Substitutions in a nanobody designed against a DUF6086 family protein

The target was a DUF6086 family protein from an unclassified Undibacterium.

Target sequence: MGYWIGIGDKSIWQPSLTIGKLFIAQIRVMENVLKLESGFVEQASDMFDIHEDQLNVFIAKLCEFQTESRHVVLKSQLLPTLAIMIELFKRVNSGNFEKLLVSEELLAISAEVSKSMPS

Starting nanobody, numbered sequentially along the chain: QVQLQESGGGLVQAGGSLRLSCAASGSISSIYLMGWYRQAPGKEREFVAGILRNGRALYADSVKGRFTISRDNAKNTVYLQMNSLKPEDTAVYYCAVALRYNPRPKYVSEEAYDYWGQGTQVTVSS

All structures and binding effects described here were predicted by computation, and none was measured.

In round 1, the predicted verdict on Y32T with N54K was greatly reduced binding relative to the starting design, which served as the reference. Binder Y32 in CDR1 and N54 in CDR2 had hydrogen-bonded to the backbone of target G8 and D9, respectively. The variant could not be placed reliably, perhaps because both holds on that loop were disturbed.

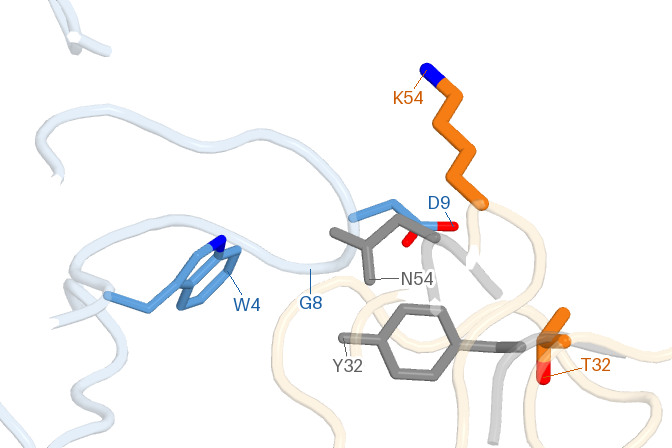
Y32T and N54K near target W4, G8 and D9, with old side chains in gray, new ones in orange and target residues in blue. Only one of the repeated predictions is pictured each time, with dashes for its possible hydrogen bonds; the text goes by what most predictions agree on, which may be fewer bonds.

In round 2, the L33A/K106G variant's predicted engagement with the target faded sharply. Binder L33 in CDR1 had made no steady contact, and K106 in CDR3 had only grazed target E42 and Q43. These sparse contacts did not explain why no convincing complex emerged.

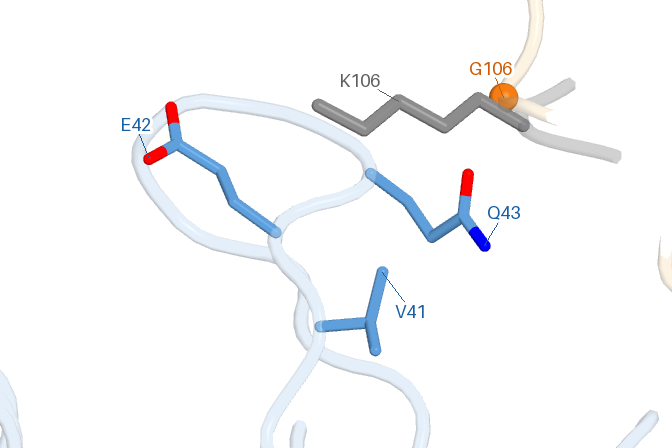
K106G, overlaid on the reference pose, near target V41, E42 and Q43.

In the models for round 3, the L52Y/Y107N variant bound far less favorably than the reference. Binder L52 in CDR2 had brushed target W4 and G8, while Y107 in CDR3 had rested against target Q43 and M47. The variant's position was uncertain, and either crowding at 52 or loss of the ring at 107 could have been responsible.

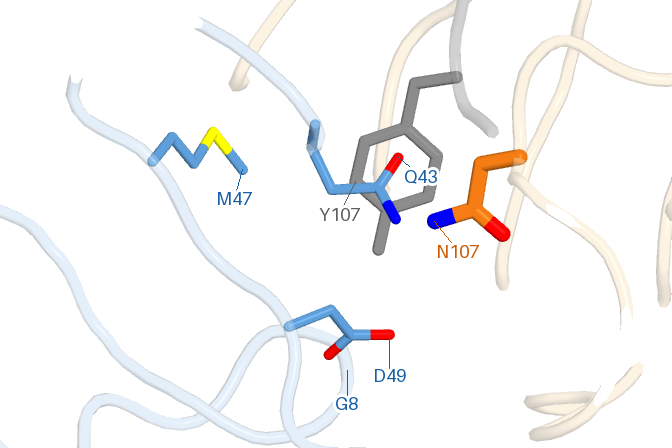
Y107N near target G8, Q43, M47 and D49.

Introducing R53E and Y107S in round 4 greatly decreased predicted affinity and left no dependable binding geometry. Binder R53 in CDR2 had formed a salt bridge with target D9, which glutamate would be expected to repel. Serine also removed the ring that had lain against target Q43 and M47.

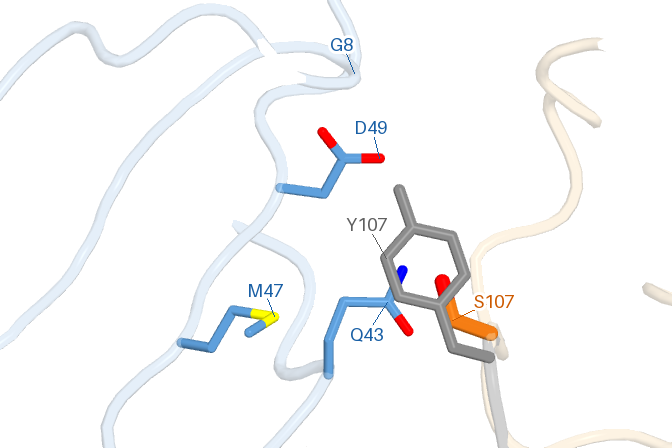
Y107S, overlaid on the reference pose, near target G8, Q43, M47 and D49.

In round 5, modelled engagement by the L52E/L58S variant waned steeply, with no clear bound arrangement. In CDR2, L58 had leaned on target A44, and L52 had lightly touched target W4 and G8. Charged or polar replacements probably suited these largely nonpolar neighbors poorly.

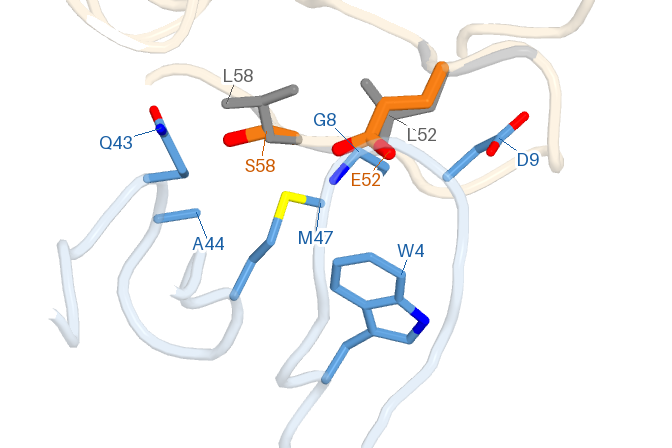
L52E and L58S, overlaid on the reference pose, near target W4, G8, D9, A44 and M47.

The computed verdict on L58G with Y107F in round 6 was essentially unchanged binding, and the starting design remained the reference. Binder F107 still met target Q43 and M47 and kept its backbone hydrogen bond to Q43, suggesting that the hydroxyl was dispensable here. G58 scarcely reached target A44, and binder Y32 lost its bond to target G8. New packing of binder F47 against target A44, and of binder L52 against target W4 and D9, may have compensated.

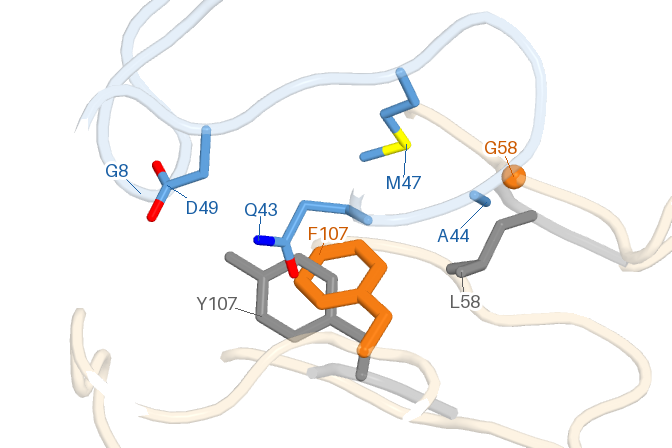
L58G and Y107F near target Q43, A44, M47 and D49.

In round 7, the Y32F/P105Y variant's predicted engagement intensified greatly, and it became the reference. Binder F32 stayed against target G8 and D9 but gave up the hydrogen bond to G8. In CDR3, Y105 only skimmed target Q43, as proline had. A ring with no hydroxyl may be easier to bury, but the contacts did not explain so large a gain or show which substitution supplied it.

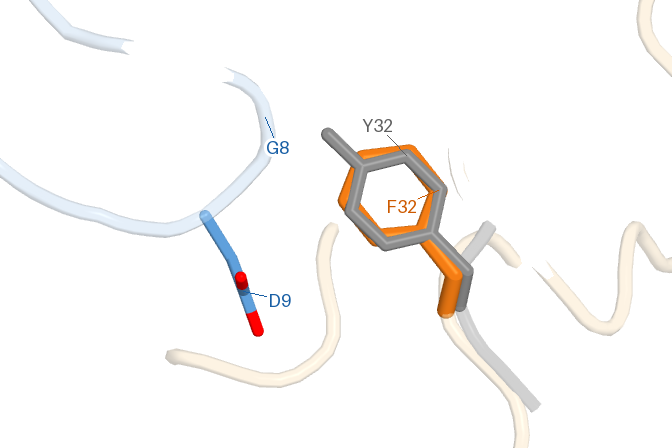
Y32F beside target G8 and D9.

In the models for round 8, the R56Y/P103L variant bound less favorably than the new reference. Y56 in CDR2 covered target W4 and M47, as arginine had. L103 in CDR3 still touched target H51 but lacked the backbone hydrogen bond that P103 had made to it, and binder Y101 lost its packing against target I7. These losses may have accounted for the decline.

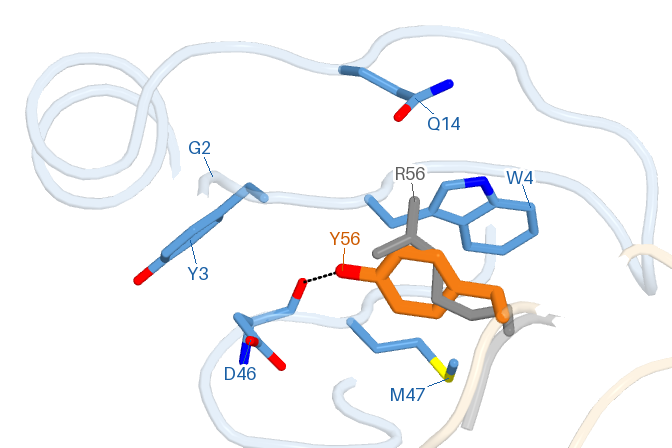
R56Y near target W4, D46 and M47.

Introducing P103L and K106A in round 9 sharply decreased computed affinity. Binder L103 again lacked the bond to target H51, and A106 kept only a glancing contact with target Q43, whereas lysine had also reached V41 and E42. The steeper fall than in round 8 hinted that lysine mattered, although the two variants also differed at position 56.

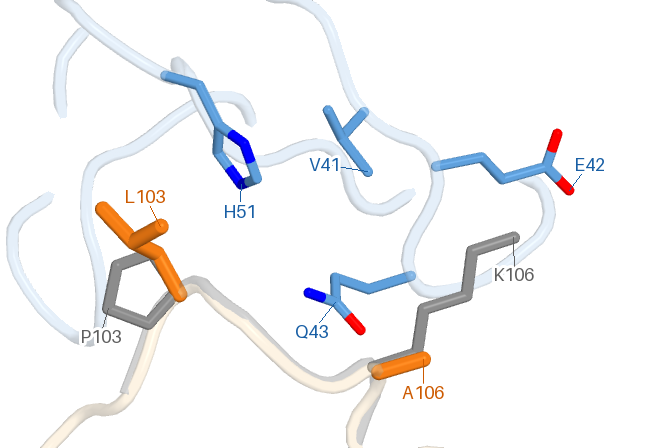
P103L and K106A near target V41, E42, Q43 and H51.

In round 10, predicted engagement by the R56L/Y107K variant waned. Binder L56 preserved the contacts with target W4 and M47. K107 exchanged tyrosine's hydrogen bond to target D49 for a salt bridge and bonded to the backbone of target G8, but no longer lay against target Q43 and M47. The new polar contacts apparently did not repay the loss of the ring, the arginine or both.

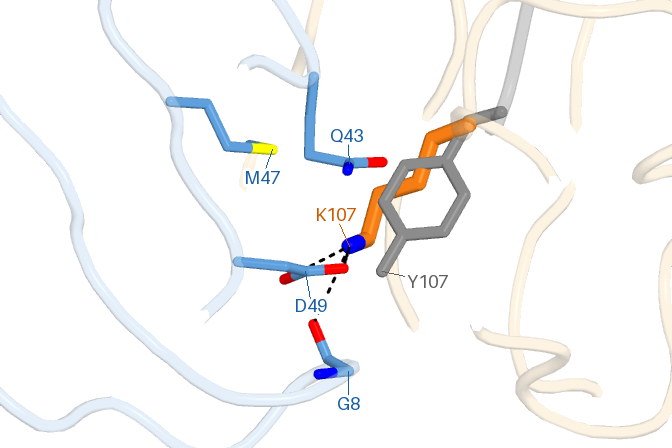
Y107K near target G8, Q43, M47 and D49.

The predicted verdict on F32Y with G55R in round 11 was much weaker binding. Binder Y32 gained a hydrogen bond to the backbone of target D9, while R55 in CDR2 found no steady partner. Binder L58 and Y107 lost their packing against target A44 and M47, respectively, suggesting a poorer fit away from the substituted sites.

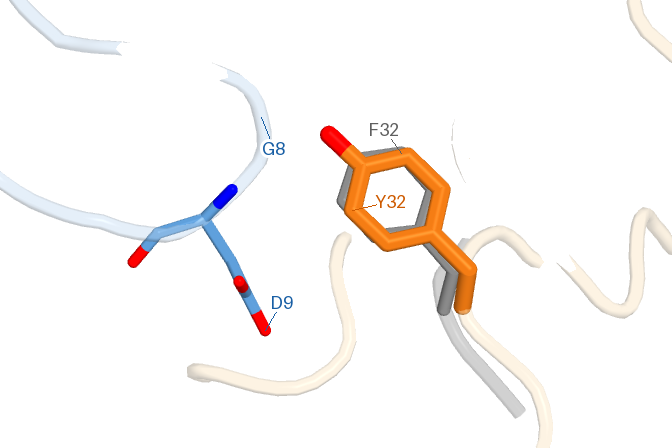
F32Y beside target G8 and D9.

In round 12, the R53N/V108L variant's modelled engagement faded. Binder N53 offered target D9 a neutral hydrogen bond in place of the salt bridge, probably a weaker attraction. L108 in CDR3, like valine, only grazed target Q43. Binder K106 gained packing against target V41, but binder R56 and L58 lost theirs against target M47 and A44.

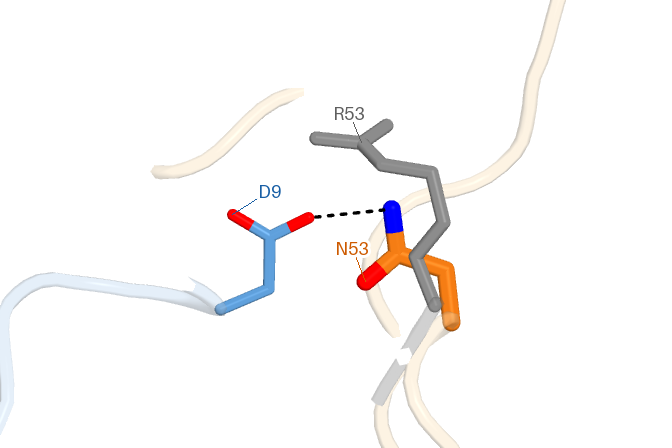
R53N beside target D9.

In the models for round 13, the F32M/Y105S variant bound far less favorably than the reference and had no trustworthy placement. Flexible methionine may have been a poor substitute for the flat ring against target G8 and D9. The binder also lost Y105, however, which could have mattered despite its faint contact with target Q43.

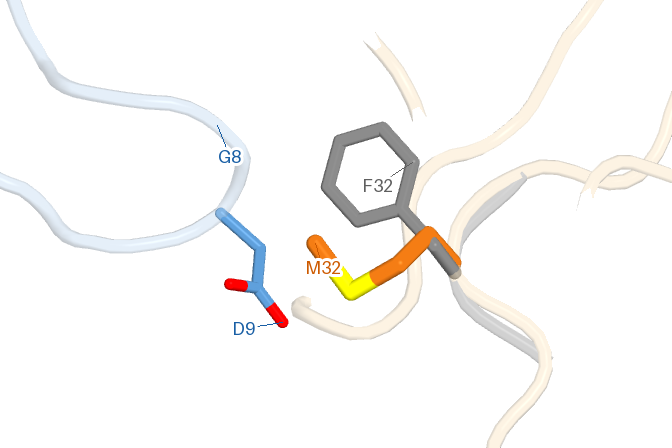
F32M, overlaid on the reference pose, beside target G8 and D9.

Introducing L58F and Y101R in round 14 increased predicted affinity, and both were carried into a new reference. In CDR3, R101 replaced tyrosine's hydrogen bond to target D49 with a salt bridge and bonded to the backbone of target I50, while giving up contact with target I7. The larger F58 spanned target A44 and M47, and binder L52 settled against target W4 and M47. Charge pairing and broader nonpolar contact may both have contributed.

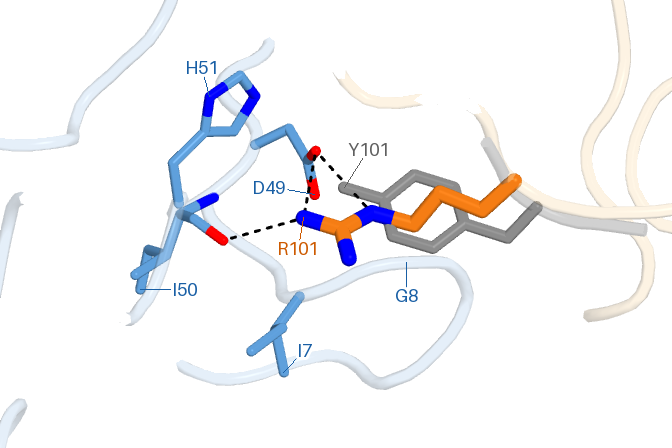
Y101R near target I7, G8, D49, I50 and H51.

In round 15, computed engagement by the F32Y/K106A variant waned sharply. Binder Y32 hydrogen-bonded to the backbone of target G8 and D9, and A106 sat against target Q43. However, binder R101 lost its bond to target I50, and binder P103 and Y107 lost packing against target H51 and D49. The local gains may have come at the expense of the fit of CDR3.

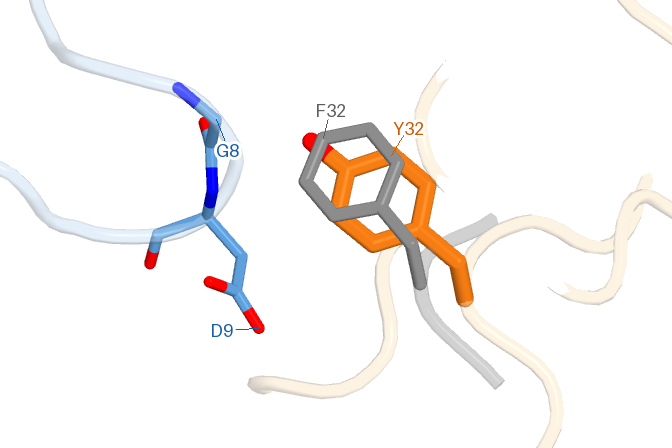
F32Y next to target G8 and D9.

The predicted verdict on F32I with Y107K in round 16 was greatly reduced binding, with no well-defined complex. The binder lost two aromatic rings, one against target G8 and D9 and the other against target Q43, M47 and D49. Branched isoleucine and charged lysine presumably could not reproduce those broad contacts.

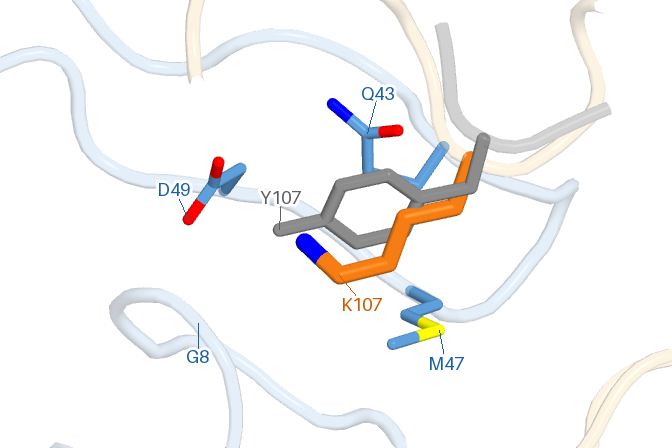
Y107K among target G8, Q43, M47 and D49.

In round 17, the R56Y/P103L variant's predicted engagement intensified, and both substitutions were kept. Binder Y56 maintained contact with target W4 and M47, as did L103 with target H51, while binder K106 and V108 gained packing against target Q43 and A44. The same pair had fared worse in round 8, where it cost a backbone hydrogen bond to target H51. The present reference already lacked that bond and carried F58 and R101, which may explain the reversal.

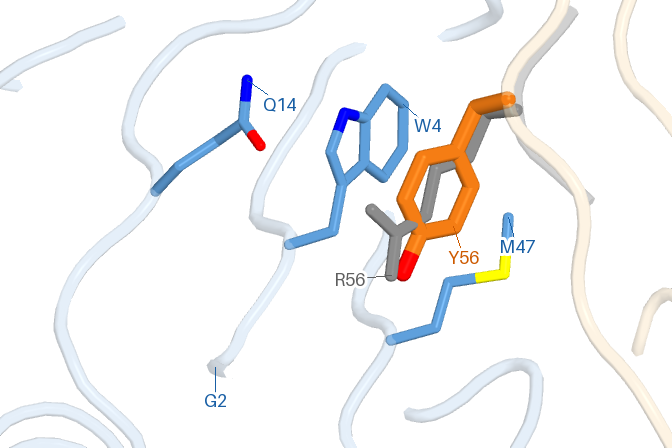
R56Y near target G2, W4, Q14 and M47.

The round 17 variant was the best overall, carrying Y32F, R56Y, L58F, Y101R, P103L and P105Y. Its interface was modelled with confidence, and it was predicted to bind far better than the starting design.

Final sequence: QVQLQESGGGLVQAGGSLRLSCAASGSISSIFLMGWYRQAPGKEREFVAGILRNGYAFYADSVKGRFTISRDNAKNTVYLQMNSLKPEDTAVYYCAVALRRNLRYKYVSEEAYDYWGQGTQVTVSS

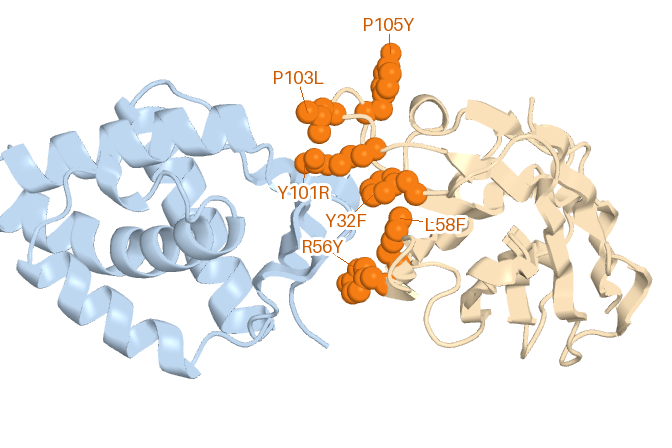
The final complex, with the target in pale blue, the binder in pale orange and side chains that differ from the start as orange spheres.

Because substitutions always came in pairs, preferences at single positions remained inferences. At the target's G8–D9 loop, the predictions favored phenylalanine at binder position 32 and arginine at 53, with N54 retained as a partner for the backbone. Over target W4, A44 and M47, they favored nonpolar or aromatic side chains, supplied by binder L52, Y56 and F58. In CDR3, they favored arginine at 101 to pair with target D49 and an aromatic ring at 107 against target Q43 and M47, alongside L103, Y105 and K106.

The predictions disfavored variants with glutamate at binder position 52 or 53, a nonaromatic residue at 107, or any tested replacement of F32 or K106. They also argued against adding hydrogen bonds at the cost of packing elsewhere, and they supported Y56 with L103 only once F58 and R101 were in place.